A glutamate flanked by two histidines, in the HExxH motif typical of zinc peptidases, marks the binding site of this ImmA/IrrE family metallo-endopeptidase from Bacteroidota. The binder is an 82-residue miniprotein. All structures and outcomes described here are computed, and none is measured experimentally.

Target sequence: MTRLLLLALLITIGSCNEDPIVEEEQMLPYPGVDDRLWPYFERFELEGEQRGITLNLNTLNIQGRIESIDEEHIAGTCQFRGTSPRLVTIDSEFWNRSSDLFREFIVFHELGHCALRRDHDESASSSGVCLSIMRSGTTDCFDQYSVNTRAYYLDELFSKKGGI

Starting binder: MEYEIEVELEKIYEDGEDVPSSYSVRAIPSPRDPDSEEEEVVIEITMADRALDDPELRERIGSTEEEQKAYFARIARRRLEQ

The binder's third strand pairs with the target backbone from Ala75 to Phe80, passing the motif residues His109, Glu110 and His113. Its two helices face an acidic target loop that includes Glu71, Glu72 and His73. This design is the initial baseline, and any mutant that improves on the baseline replaces it.

The first mutant carries T46F. Binder Thr46, on the third strand, pairs with the backbone of target Ala75 and Gly76, rests against Ile106 and hydrogen-bonds to Glu110. The mutant scores far below the baseline and cannot be placed reliably on the target. A phenyl ring is probably too large here, and it offers the glutamate no hydrogen bond.

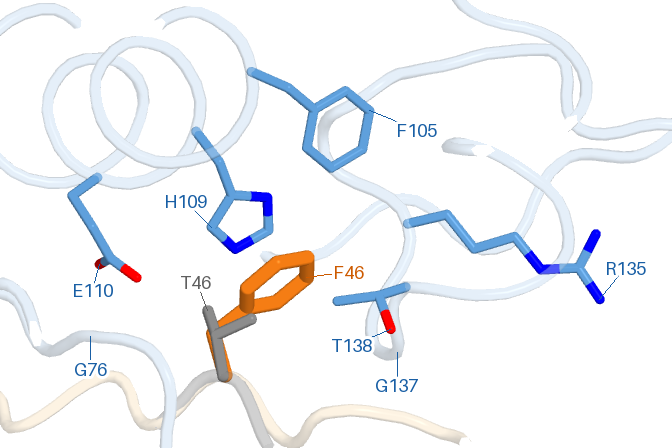
T46F near target His109 and Glu110, with the old side chain in gray, the new in orange and target residues in blue. These views use one predicted model apiece and draw its polar contacts as dashes; the text counts only contacts that most of the models share.

I43Y, I75R and R79Y come together. Binder Ile43 lies against target Thr77 and Gln79; on the second helix, Ile75 touches target Glu71 and His73, and Arg79 forms a salt bridge with Glu71. The calculation strongly disfavors the combination and yields no dependable arrangement. Crowding or the loss of the charge pair could be responsible, but the three effects cannot be separated.

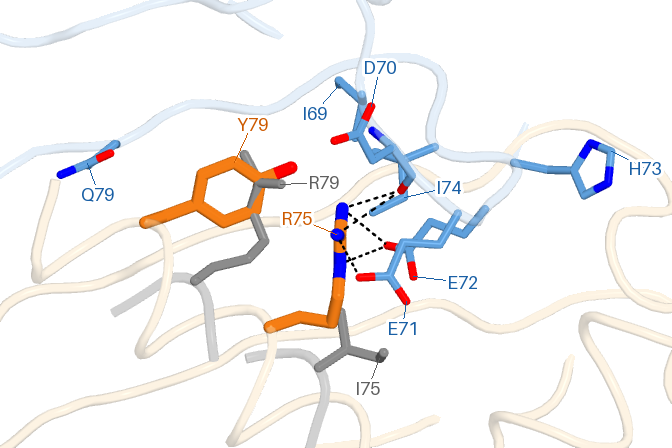
I75R and R79Y beside target residues Ile69 to Ile74 and Gln79.

The next mutant joins T46S, at the threonine bonded to target Glu110, with R60P, at a first-helix arginine paired with target Glu72. It comes out far behind in the prediction, with its position on the target uncertain. Serine keeps the hydroxyl but lacks a methyl group for packing, while proline removes a charge and may disrupt the helix. Either could suffice.

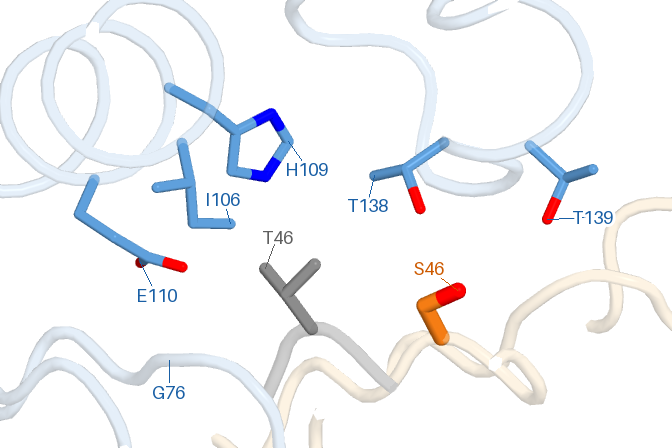
T46S overlaid on the earlier design's pose, near target Ile106, His109 and Glu110.

D49P alters the loop after the third strand, where binder Asp49 only grazes target Phe94, Arg97 and Phe142. The modelled interface improves, and this mutant becomes the baseline. Pro49 packs against both phenylalanines, and its neighbors Met47 and Arg50 gain backbone hydrogen bonds to target Thr138 and Thr139, respectively, although some contacts elsewhere lapse. A nonpolar ring plausibly suits this aromatic patch better than a carboxylate and may also steady the loop.

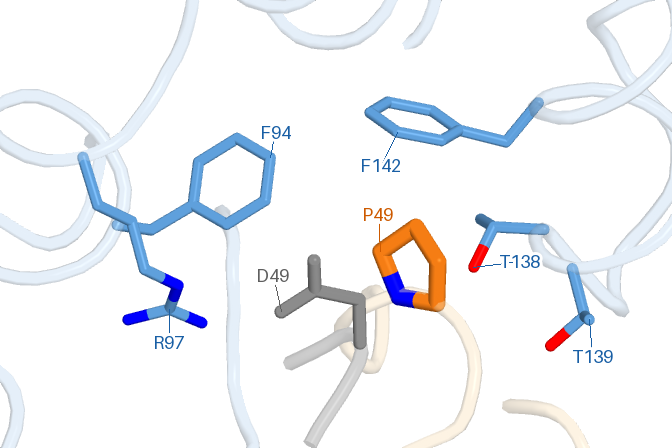
D49P among target Phe94, Arg97, Thr138, Thr139 and Phe142.

Y23I, E44F and P49M follow. Binder Tyr23 now merely brushes target Ile74, and Pro49 occupies the aromatic patch. Binder Glu44 pairs with the backbone of target Cys78 and touches His113, close to the like charge of Asp119. The mutant scores about level with the baseline and is not retained. Phe44 packs against target Phe80, His113 and Asp119, whereas Met49 keeps Phe142 but loses Phe94, and Ile23 scarcely reaches target His120. A gain at position 44 may be offset at position 49.

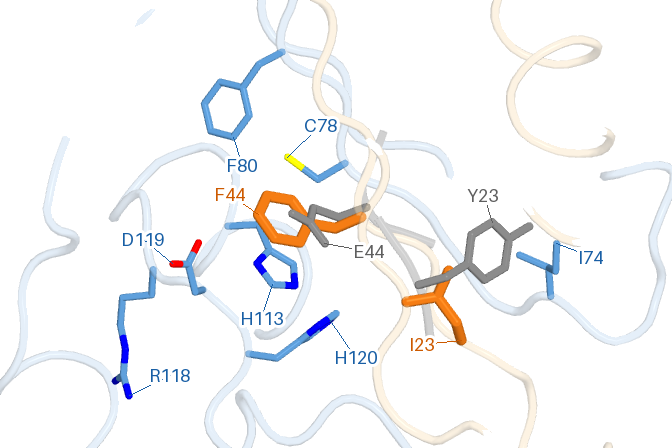
E44F and Y23I with target Ile74, Phe80, His113, Asp119 and His120.

V25T changes a valine on the binder's second strand that has no persistent target contact. The modelled interface deteriorates sharply, leaving no trustworthy placement. Contacts do not explain this, though a polar hydroxyl might unsettle the binder's own fold.

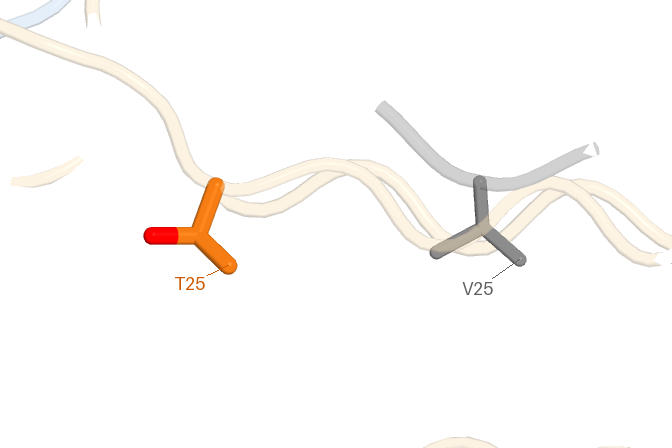
V25T overlaid on the earlier design's pose, with no target residue near enough to draw.

E44Y replaces the glutamate near target His113 and Asp119, and L57F accompanies it at a first-helix leucine touching target His73. The pair comes out ahead in the prediction and is carried forward. Tyr44 preserves the strand pairing, packs against target Cys78, Phe80 and His113, and hydrogen-bonds to Asp119; Phe57 meets target Glu71 and His73. Exchanging charge repulsion for aromatic packing and a hydrogen bond is a plausible explanation, although neither mutation is tested alone.

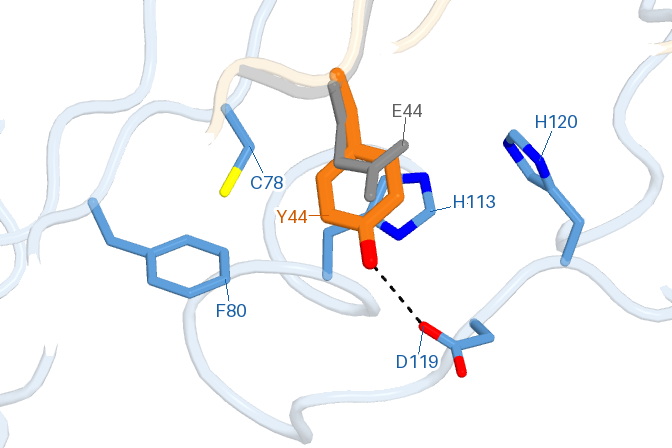
E44Y beside target Cys78, Phe80, His113 and Asp119.

Another mutant combines P29L, Q68I and I75V. Binder Pro29, on the second strand, and Gln68, on the second helix, make no lasting target contact, while Ile75 now rests on target Ile74. The calculation favors this set, making it the new baseline. Leu29 and Ile68 remain unengaged, and Val75 only skims target Ile69. Elsewhere, binder Ile12 meets target Glu122, Ser24 replaces Glu10 as the partner of target His120, and Arg26 forms a salt bridge with target Asp119. The benefit may be indirect, since the mutated residues' own contacts do not account for it.

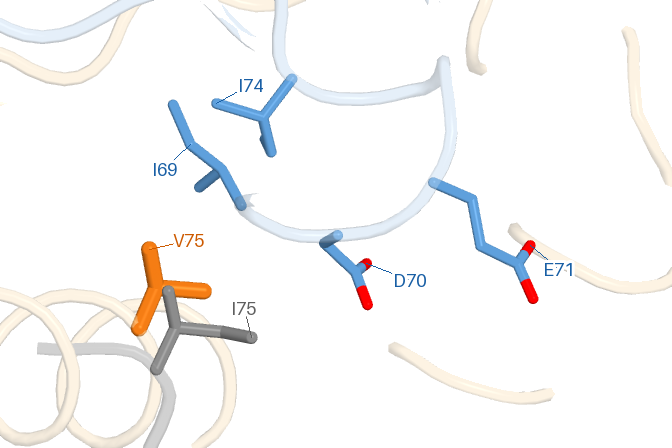
I75V near target Ile69, Asp70, Glu71 and Ile74.

I45H affects a third-strand isoleucine that packs against target Ile74. This mutant scores below the baseline. His45 touches target Thr77 instead, and binder Arg60 loses its bonds to target Asp70 and His73. The more polar imidazole probably supports the target loop less well than a branched hydrocarbon does.

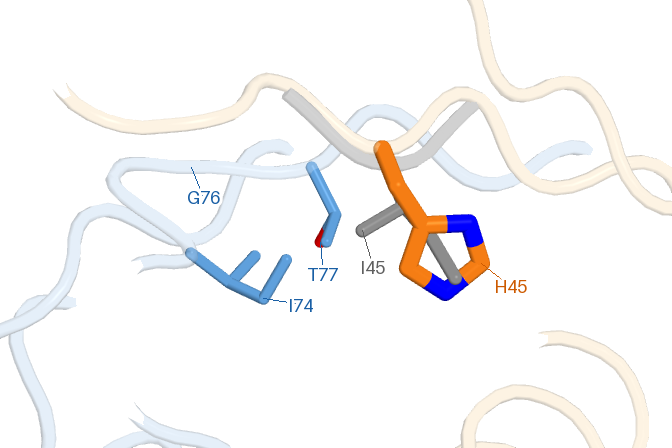
I45H with target Ile74, Gly76 and Thr77.

E39Y lies in the loop before the third strand, where binder Glu39 touches target Gly82 and hydrogen-bonds to its backbone. The prediction is essentially unchanged, so the baseline stands. Tyr39 lies against target Arg81 and Gly82 without that hydrogen bond, apparently an even exchange.

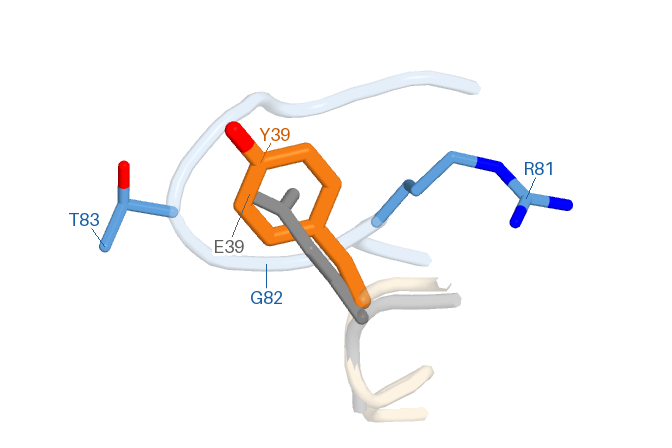
E39Y beside target Arg81, Gly82 and Thr83.

M47L is next paired with E66A. Binder Met47 bonds through its backbone to target Thr138, and Glu66, on the second helix, has no stable target partner. The mutant is neither favored nor disfavored and is set aside. Leu47 retains the hydrogen bond, as expected for a main-chain interaction, and Ala66 stays out of the interface.

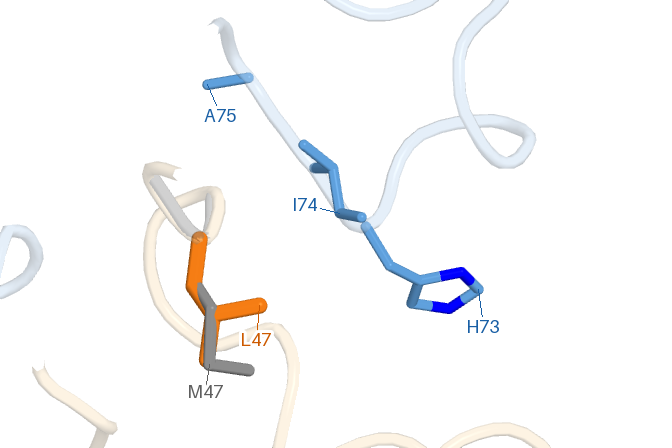
M47L, from the double mutant, near target His73, Ile74 and Ala75.

I12V, Y44F and R50G each shorten a side chain. Binder Ile12 touches target Glu122, Tyr44 hydrogen-bonds to target Asp119, and Arg50 contacts target Thr139 while forming a salt bridge with Asp143. The result is roughly a tie, and the baseline is kept. Val12 largely loses contact, Gly50 retains only the backbone bond to Thr139, and Phe44 keeps the ring's packing and reaches target Ile164. The tyrosine hydroxyl and the salt bridge thus seem dispensable, though new bonds from binder Arg78 and Arg79 to target Asp70 and Thr89 may compensate.

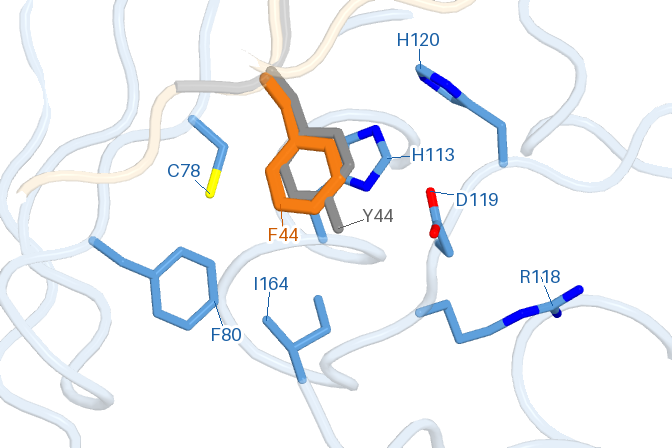
Y44F among target Phe80, His113, Asp119 and Ile164.

M47L is then made alone, at the methionine whose backbone bonds to target Thr138. The modelled interface holds about steady, and methionine stays. Leu47 again preserves the bond, suggesting that either hydrophobic side chain serves.

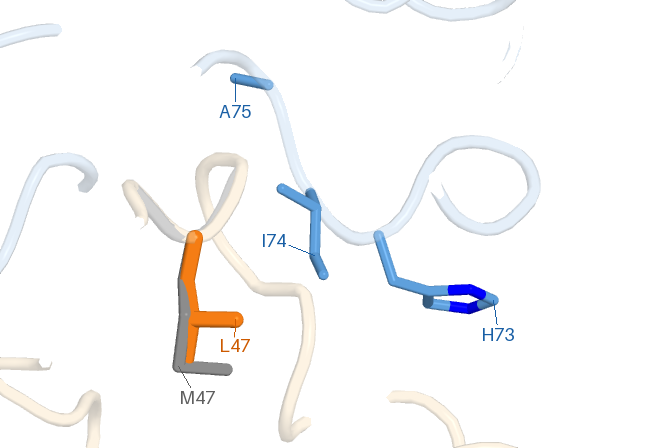
M47L as a single mutation, near target His73, Ile74 and Ala75.

A48I, D54Y and F72L surround the target's acidic loop. Binder Ala48 pairs with the backbone of target His73 and touches Phe94, Asp54 hydrogen-bonds to the same histidine, and Phe72 lightly brushes target Ile74. The mutant falls far behind in the prediction. Ile48 touches more of the loop, from Glu72 to Ala75, but Tyr54 disengages, Leu72 remains marginal and binder Pro49 loses target Phe94. Isoleucine may wedge the surfaces apart, although the missing aspartate bond could matter as much.

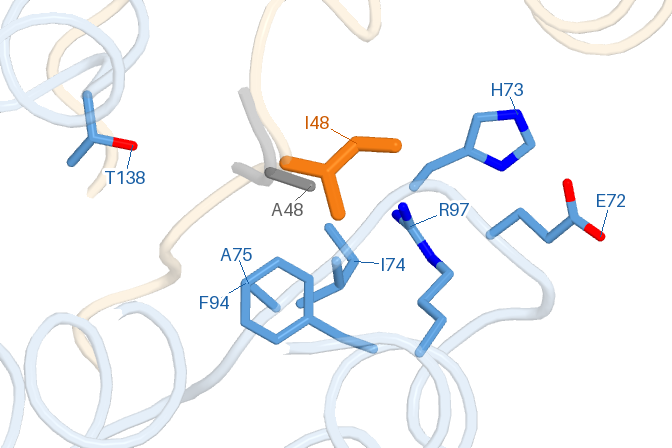
A48I with target Glu72 to Ala75, Phe94, Arg97 and Thr138.

D54A, Y71N and L80Q are introduced together. Binder Asp54 hydrogen-bonds to target His73; on the second helix, Tyr71 bonds to target Asp70, and Leu80 hardly reaches target Gln79 and Arg81. The mutant scores on a par with the baseline, which remains in place. Both hydrogen bonds disappear, and Gln80 stays peripheral. These bonds appear to contribute little, so the loss of Asp54 alone is unlikely to explain the preceding mutant's decline.

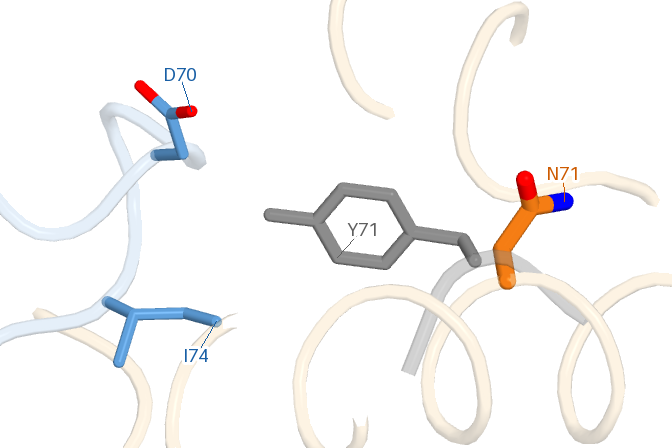
Y71N beside target Asp70 and Ile74.

The best design overall carries P29L, E44Y, D49P, L57F, Q68I and I75V. It scores far above the starting binder, and its interface is predicted with confidence.

Final binder: MEYEIEVELEKIYEDGEDVPSSYSVRAILSPRDPDSEEEEVVIYITMAPRALDDPEFRERIGSTEEEIKAYFARVARRRLEQ

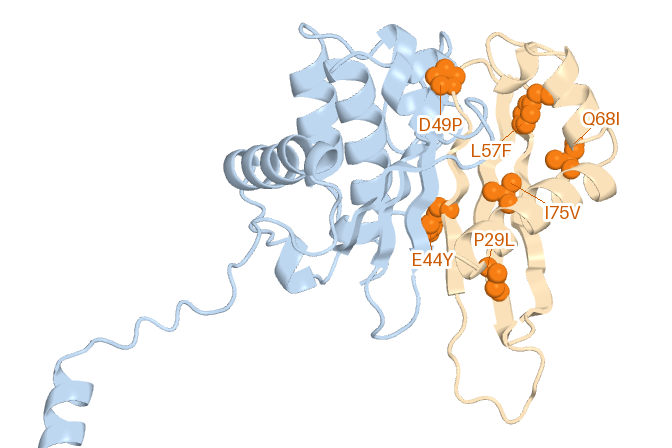
The final complex, with the target in pale blue, the binder in pale orange and side chains that differ from the start as orange spheres.

For this target, the predictions favor a binder that pairs its backbone with the target's through positions 42, 44, 46 and 48. Along that stretch they prefer isoleucine to histidine at 45, against target Ile74, and a compact threonine at 46, bonded to target Glu110. Proline at 49 is favored over aspartate against target Phe94 and Phe142. Combined mutations suggest, less firmly, an aromatic ring at 44, beside target Phe80, His113 and Asp119, and a small residue at 48. The best design also keeps Arg60 and Arg79 facing the target's acidic residues, though neither is tested in isolation.

The calculations tolerate the substitutions tried at binder positions 39, 47, 50 and 71. They argue against bulk at 46 and threonine in place of Val25, even though that valine lies outside the interface. More tentatively, they discourage a negative charge at 44, a larger side chain at 48 and proline within the first helix.